Ranking nanobody variants against a glutaredoxin-like protein

The target is the glutaredoxin-like protein of Oenococcus oeni.

Target sequence: MLIKVYTDQSIQSVATKKCLSNHHVDFKEIKAIGNKKVFDYLRKVKAKMLPYVETENDSWSGYRPDRLRKMIENKS

Starting nanobody binder, numbered sequentially rather than by an antibody scheme: QWQLVESGGGLVQAGGSLRLSCTASGFTISNFIMGWYRQTAGNEREWVALIDTGGLPIYADSVKGRFTISRDNAKNTVYLQMNSLKPEDTAVYYCTALDTDGGGPGKVYWGQGTPVTVSS

Backbone model:
């Protein structure tokens, strides 16, 4: 299952990546800064901020420890 | 009123060490992810280090092995020990805090910055 994390340099993006890595969750990082196609996609899906996380069945914006914990628990 | 106040910056020779401190007032850092960023003139802020609520650190590749972030929740303070300093470490260093409490994206706080100059 592919998890995509659209990132910038914010502490929220760093914290999200750290949480996934510490729990050994594979994800694809997509850096948004300076990438017009990524920016256009984020506007299309109405992402409210970075990081933007997409899973198979869910998506959210920002550092969301509640969402990350729930996703990690479901994978176990 | 909520503040982060950095201290410990200054002028140091290459190869030297500095210890930066960041003390919070108006809130307790125990539920915050703490971090350090730095900025040189004309550039965006660059991530340096982050330490989670449990005290687990992560570092940018450019500072691994030279910098150590730590936290002391009892003193409401986070530290950055900077060793083996290089001229390219010259920057204004900013403390930042990410609130992890709540169901939405956490609020982010920033300090005013403390300048560090590393001379050759």
């Amino acid at each position: 299952m592919l998890i995509k994390v659209y990132t910038d340099q914010s502490i929220q993006s760093v914290a999200t990546k750290k949480c996934l890595s510490n729990h050994h969750v594979d994800f694809k990082e997509i850096k948004a800064i300076g990438n017009k196609k990524v920016f256009d996609y984020l506007r299309k899906v109405k992402a409210k901020m970075l990081p933007y996380v997409e899973t198979e069945n869910d998506s959210w914006s920002g550092y969301r420890p509640d969402r990350l914990r729930k996703m990690i628990e479901n994978k176990s | 009123q909520w503040q982060l106040v950095e201290s410990g910056g200054g002028l140091v020779q290459a190869g030297g060490s500095l210890r930066l401190s960041c003390t919070a007032s108006g809130f307790t850092i125990s539920n915050f992810i703490m971090g350090w960023y730095r900025q040189t003139a004309g550039n965006e802020r660059e991530w340096v280090a982050l330490i989670d609520t449990g005290g687990l650190p992560i570092y940018a590749d450019s500072v691994k092995g030279r910098f150590t972030i730590s936290r002391d929740n009892a003193k409401n303070t986070v530290y950055l020990q900077m060793n083996s300093l290089k001229p390219e470490d010259t920057a204004v260093y900013y403390c930042t805090a990410l609130d992890t409490d709540g169901g939405g994206p956490g609020k982010v706080y920033w300090g005013q910055g403390t300048p560090v100059t590393v001379s050759s």

All structures and binding effects described here come from computation, not from experiment.

Trial 1. What does Leu98→Tyr + Gly103→Gln do in the binder's CDR3? The parent sequence, meaning the best design so far, is at this point the starting nanobody. It cannot be placed reliably on the target, so its contacts are unknown.

Result: The pair ranks worse and is dropped. The variant's placement is also uncertain, and neither edit can be singled out.

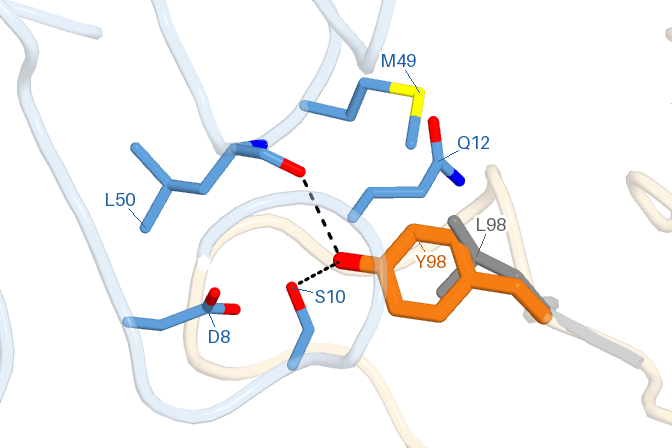
Overlay of Leu98→Tyr with target Asp8, Ser10, Gln12, Met49 and Leu50; close-ups show the old side chain in gray, the new one in orange and target residues in blue. In every panel, a dashed line is a polar contact in that particular model; the discussion ignores those that don't recur across predictions.

Trial 2. How does Gly103→Tyr fare, adding an aromatic ring to CDR3?

Result: Predicted binding is weaker, so Gly103 stays. No dependable pose is available to explain why.

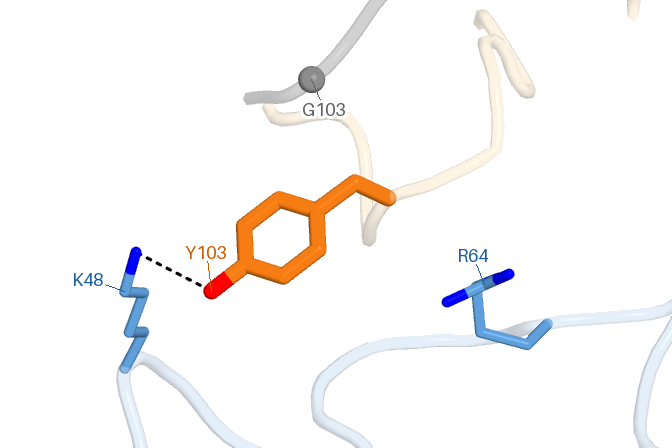
Overlay of Gly103→Tyr with target Lys48 and Arg64.

Trial 3. What follows from Gly35→Met + Pro105→His, which enlarges residues in CDR1 and CDR3?

Result: Together the edits are expected to hurt, and both are set aside. The binder's position remains unresolved.

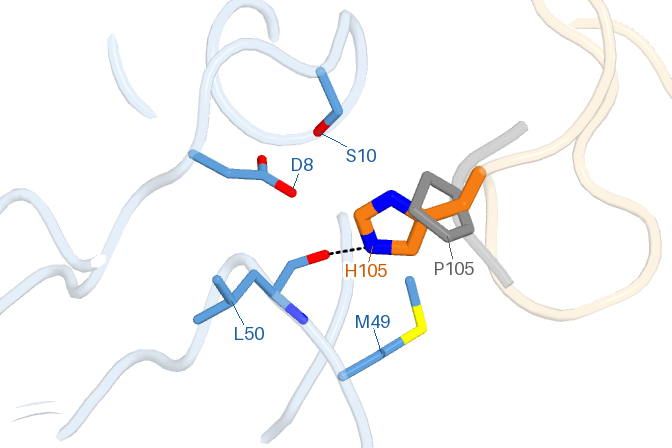
Overlay of Pro105→His with target Asp8, Ser10, Met49 and Leu50.

Trial 4. What about Pro57→Tyr, which replaces a rigid residue in CDR2?

Result: This variant ranks worse, and Pro57 remains. There are no trustworthy contacts to interpret.

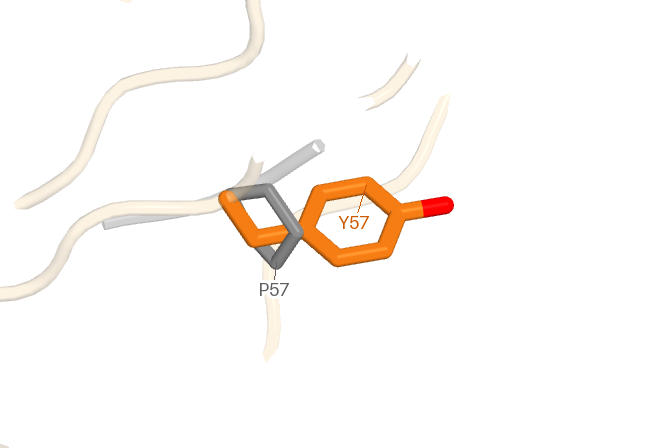
Overlay of Pro57→Tyr, with no target residue near enough to draw.

Trial 5. How does Pro105→Asn, a small polar replacement in CDR3, compare with the parent sequence?

Result: It is predicted to diminish binding and is discarded. The pose is still too uncertain to suggest a cause.

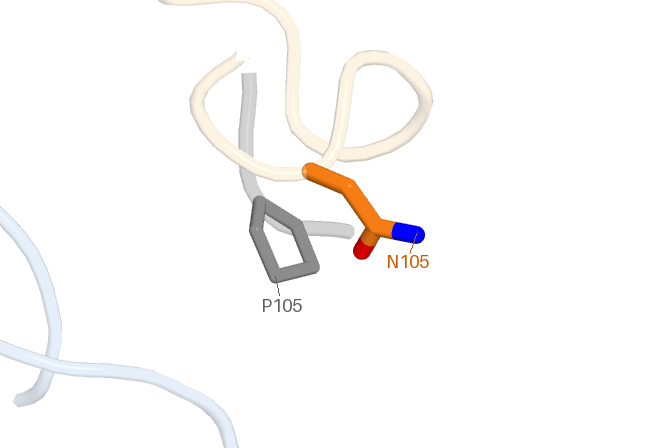
Overlay of Pro105→Asn, with no target residue in drawing range.

Trial 6. What happens when Gly106→Leu adds a branched side chain to CDR3?

Result: The variant is predicted to bind worse and has no reliable placement, so Gly106 stays. The loop may need glycine's small size or flexibility here.

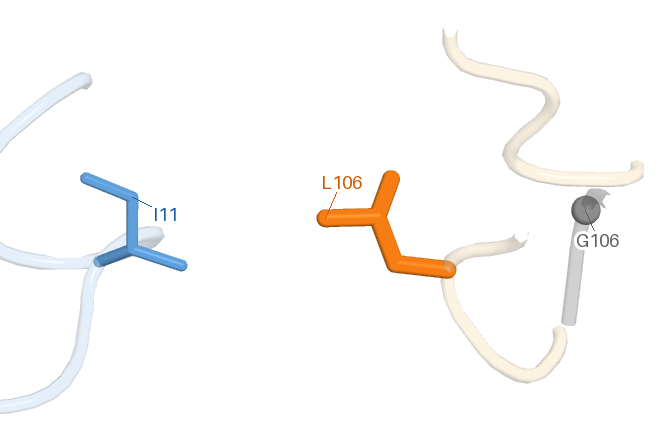
Overlay of Gly106→Leu with target Ile11.

Trial 7. What is the effect of Asp101→Arg, a charge reversal in CDR3?

Result: The edit is predicted to boost binding and joins the parent sequence. The binder now has a pose that can be read, but Arg101 makes no consistent contact with the target. The benefit may be indirect, through loop shape or overall charge.

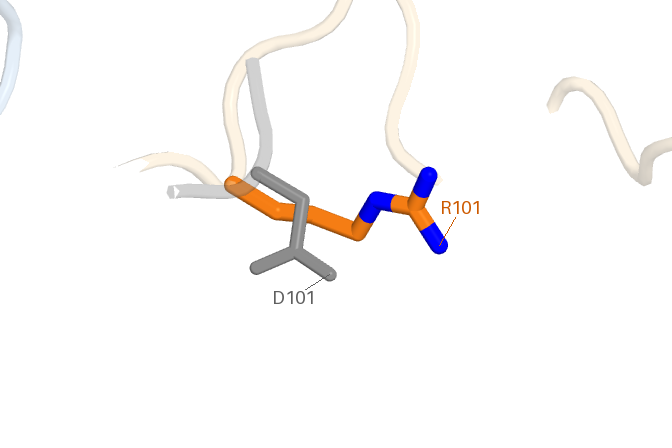
Close-up of Asp101→Arg, with no target residue near enough to draw.

Trial 8. How does Gly35→Tyr + Leu50→Glu fare? Binder Gly35 only grazes target Ile11, while Leu50 in CDR2 rests against target Ile11, Val14, Ala15 and Lys18.

Result: Predicted binding is far weaker, and the pair is dropped. The binder loses its defined pose. Glutamate may bury a charge against a largely nonpolar helix face, and tyrosine may crowd target Ile11, but their effects cannot be separated.

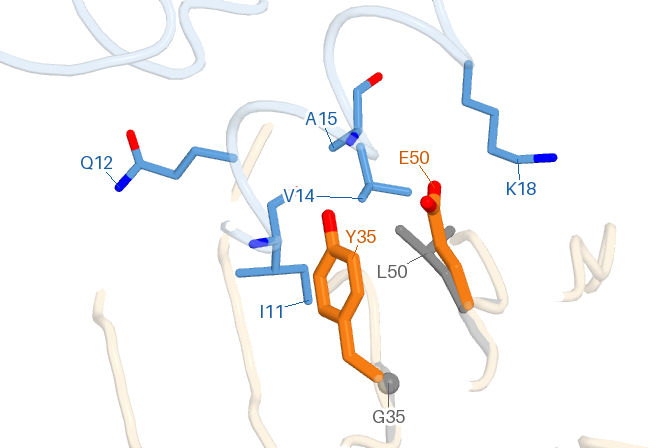
Overlay of Gly35→Tyr + Leu50→Glu with target Ile11, Gln12, Val14, Ala15 and Lys18.

Trial 9. What does Leu56→Ser do in CDR2, where the leucine just brushes target Lys18?

Result: It ranks better and is carried forward. Ser56 hydrogen-bonds to target Lys18, and a small hydroxyl side chain probably suits that charged neighbour better than a greasy one.

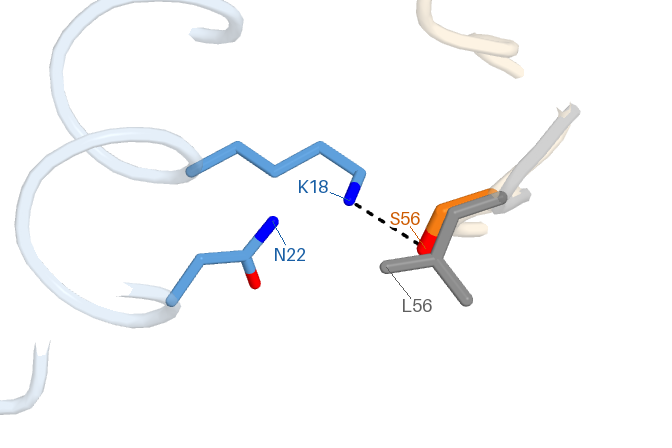
Close-up of Leu56→Ser with target Lys18 and Asn22.

Trial 10. What comes of lengthening a CDR2 acid with Asp52→Glu? The aspartate lies against target Lys18 and forms a salt bridge with it.

Result: The edit is expected to hurt, so Asp52 stays. Glu52 still touches target Lys18 and gains a hydrogen bond to target Asn22, but the salt bridge is gone. The extra carbon likely carries the charge past its partner.

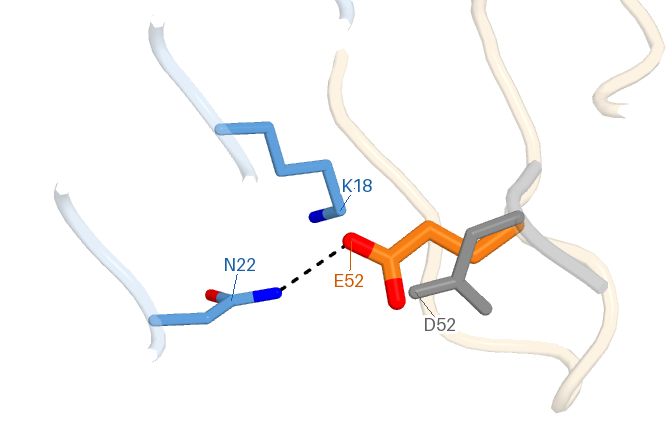
Close-up of Asp52→Glu with target Lys18 and Asn22.

Trial 11. How does Thr28→Ser + Gly103→Pro compare? Thr28 in CDR1 has no lasting target contact, while the backbone of binder Gly103 hydrogen-bonds to target Arg64.

Result: Predicted binding is about the same, and the parent sequence stands. Neither new residue holds a target contact, which suggests that the lost hydrogen bond matters little or is compensated.

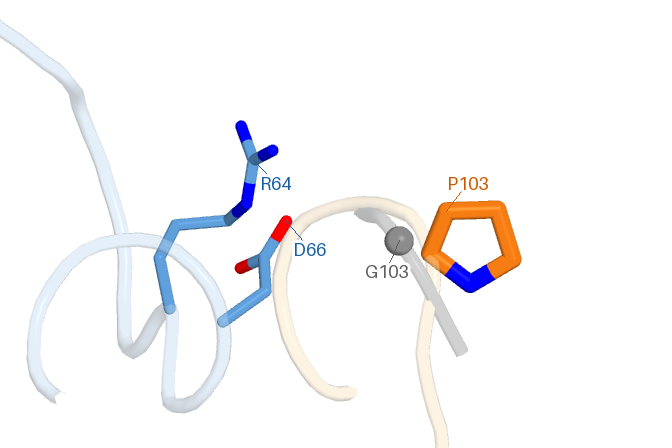
Close-up of Gly103→Pro with target Arg64 and Asp66.

Trial 12. What happens with Thr100→Asp in CDR3, where the threonine sits against target Tyr63?

Result: Predicted binding is stronger, and Asp100 is kept. It still lies against target Tyr63 and adds a hydrogen bond to it, a plausible source of the gain, since carboxylates are good acceptors. Elsewhere, the binder's backbone gains a hydrogen bond from Ser56 to target Lys18 and loses one from Gly106 to target Gln12.

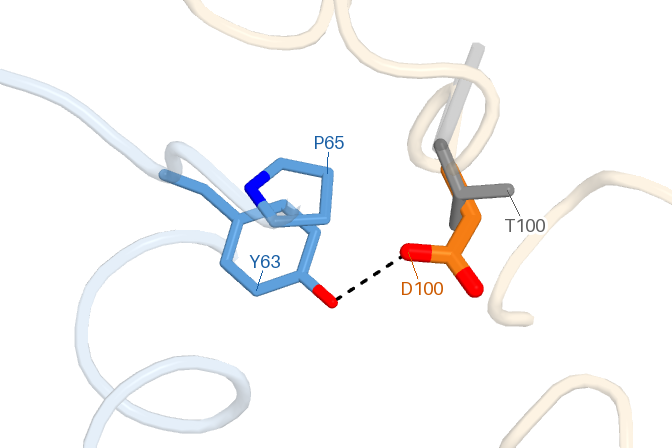
Close-up of Thr100→Asp with target Tyr63 and Pro65.

Trial 13. What does Ile33→Leu + Pro105→Val do? Ile33 in CDR1 contacts target Tyr63, and Pro105 in CDR3 rests on target Met49 and Arg64.

Result: The pair is expected to help, and both edits enter the parent sequence. Leu33 reaches target Ala15 as well as Tyr63, while Val105 keeps the proline's partners. Binder Asp52 gains packing against target Lys18 as binder Leu50 loses it, binder Thr96 meets target Ile11, and binder Gly106 recovers its bond to target Gln12. The interface seems to settle into a better fit, though neither edit can take the credit alone.

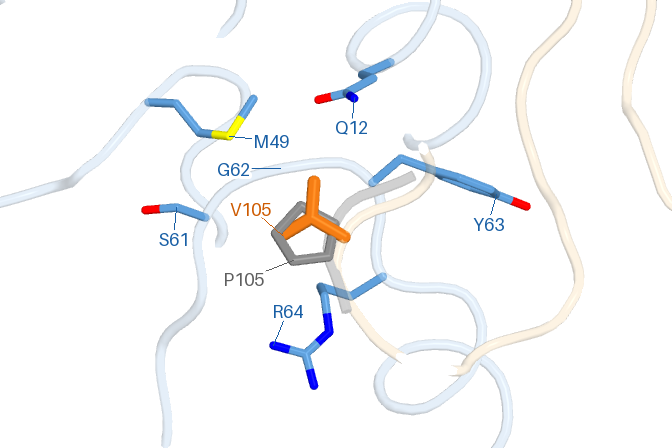
Close-up of Pro105→Val with target Gln12, Met49, Ser61, Gly62, Tyr63 and Arg64.

Trial 14. What about Pro57→Ala, where the binder's proline makes only glancing contact with target Lys18?

Result: The ranking is essentially unchanged, and Pro57 stays. Alanine touches that lysine just as lightly. The proline ring seems dispensable here, so the earlier cost of tyrosine may reflect its bulk or the different parent sequence.

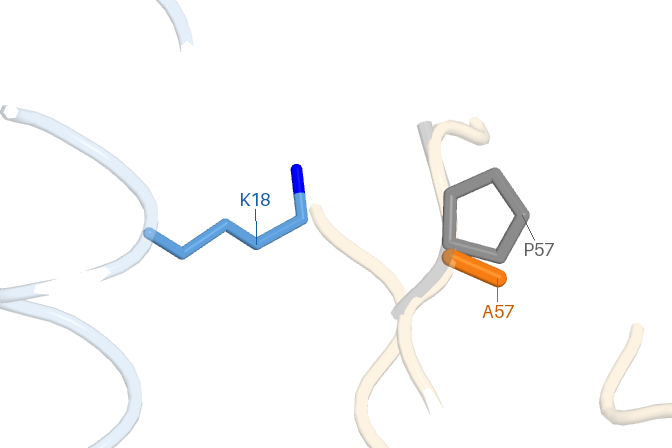
Close-up of Pro57→Ala with target Lys18.

Trial 15. How does Arg101→Tyr fare? In the current parent sequence, this CDR3 arginine only skims target Arg69.

Result: The variant is predicted to bind far worse, so Arg101 remains. Tyr101 brushes target Pro65 and Arg69, which hardly explains so large a drop. Elsewhere, binder Tyr37 loses its hydrogen bond to the backbone of target Gln9, and target Lys18 loses both its salt bridge to binder Asp52 and its bond to the backbone of binder Ser56. Position 101 may therefore influence how the whole binder sits.

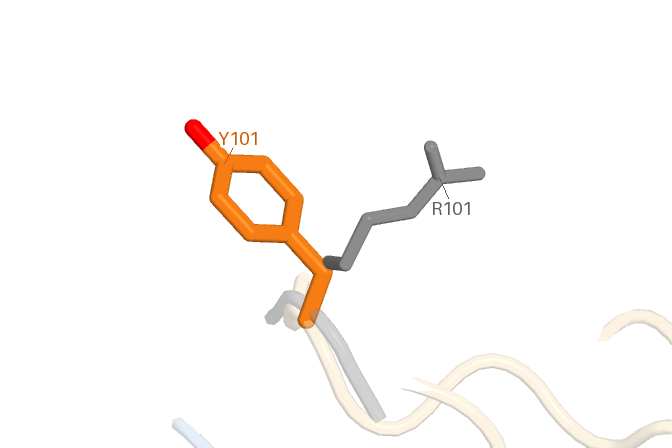
Close-up of Arg101→Tyr, with no target residue in drawing range.

Trial 16. What follows from Thr96→Leu + Leu98→Trp in CDR3? Both old residues lie against target Ile11, and Leu98 also contacts target Gln12 and Tyr63.

Result: The pair ranks far worse and is discarded. Leu96 scarcely reaches target Ile11, while Trp98 keeps the leucine's partners and adds target Ala15. Binder Trp47 gains a backbone hydrogen bond to target Gln9, but binder Leu33 comes away from target Ala15 and Tyr63, and binder Tyr37 loses its packing against target Ile11. The added bulk probably displaces well-fitted neighbours.

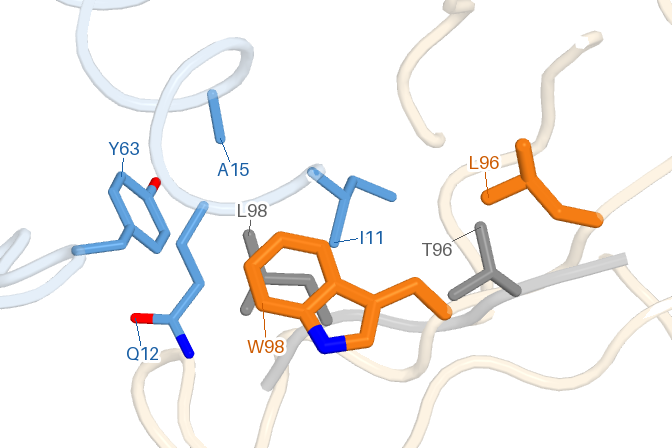
Close-up of Thr96→Leu + Leu98→Trp with target Ile11, Gln12, Ala15 and Tyr63.

Trial 17. What is the effect of Leu33→Lys, where the binder's leucine touches target Ala15 and Tyr63?

Result: It is predicted to diminish binding greatly, and Leu33 stays. The variant cannot be placed reliably. A charge is likely unwelcome in a spot that accommodates nonpolar isoleucine or leucine.

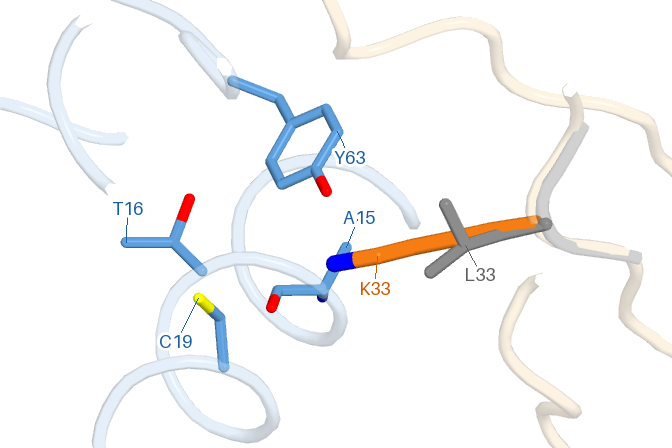
Overlay of Leu33→Lys with target Ala15, Thr16, Cys19 and Tyr63.

Trial 18. What does Thr28→Ser do alone, at a binder position with no regular target partner?

Result: It ranks about level with the parent sequence and is not adopted. Serine finds no steady partner either, as expected for a position outside the interface.

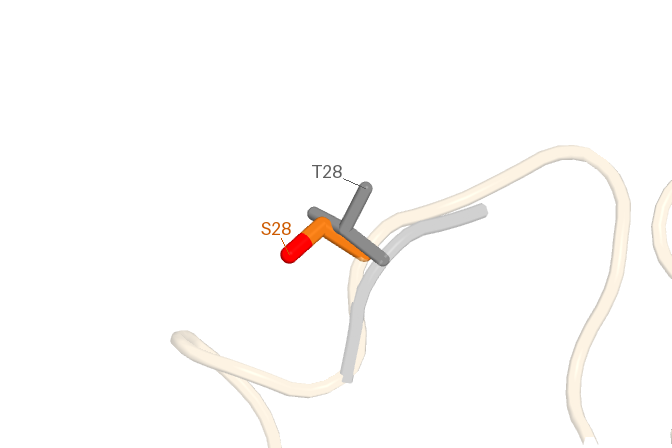
Close-up of Thr28→Ser, with no target residue near enough to draw.

The best design overall comes from trial 13 and carries Ile33→Leu + Leu56→Ser + Thr100→Asp + Asp101→Arg + Pro105→Val. It ranks far better than the start, and its interface is predicted with confidence.

Final sequence: QWQLVESGGGLVQAGGSLRLSCTASGFTISNFLMGWYRQTAGNEREWVALIDTGGSPIYADSVKGRFTISRDNAKNTVYLQMNSLKPEDTAVYYCTALDDRGGGVGKVYWGQGTPVTVSS

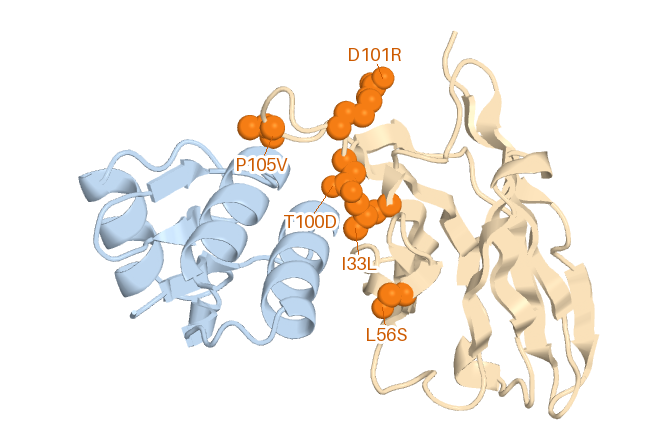
The whole final complex, with the target in pale blue, the binder in pale orange and side chains that differ from the start as orange spheres.

The predictions favor a snug, mostly nonpolar cover for the target helix bearing Ile11, Gln12, Val14 and Ala15. The binder supplies it through Leu33, Leu50, Thr96, Leu98 and Val108, together with framework Tyr37 and Trp47. Binder Tyr37 also hydrogen-bonds to the target backbone at Gln9 and Ile11. Around target Lys18, short polar side chains are favored: binder Asp52 forms the salt bridge and Ser56 adds hydrogen bonding, with Ile58 packed alongside.

At the target's loops, the models favor a hydrogen-bond acceptor, binder Asp100, beside target Tyr63, and a compact nonpolar residue, binder Val105, against target Met49 and Arg64. Glycine is preferred at binder position 106, whose backbone bonds to target Gln12 and Tyr63. Arginine is preferred over aspartate or tyrosine at 101, despite little direct contact.

The predictions argue against lysine at binder position 33 and a longer acid at 52. On the less specific evidence of paired edits, they also discourage a charge at 50 and added bulk at 35, 96 and 98.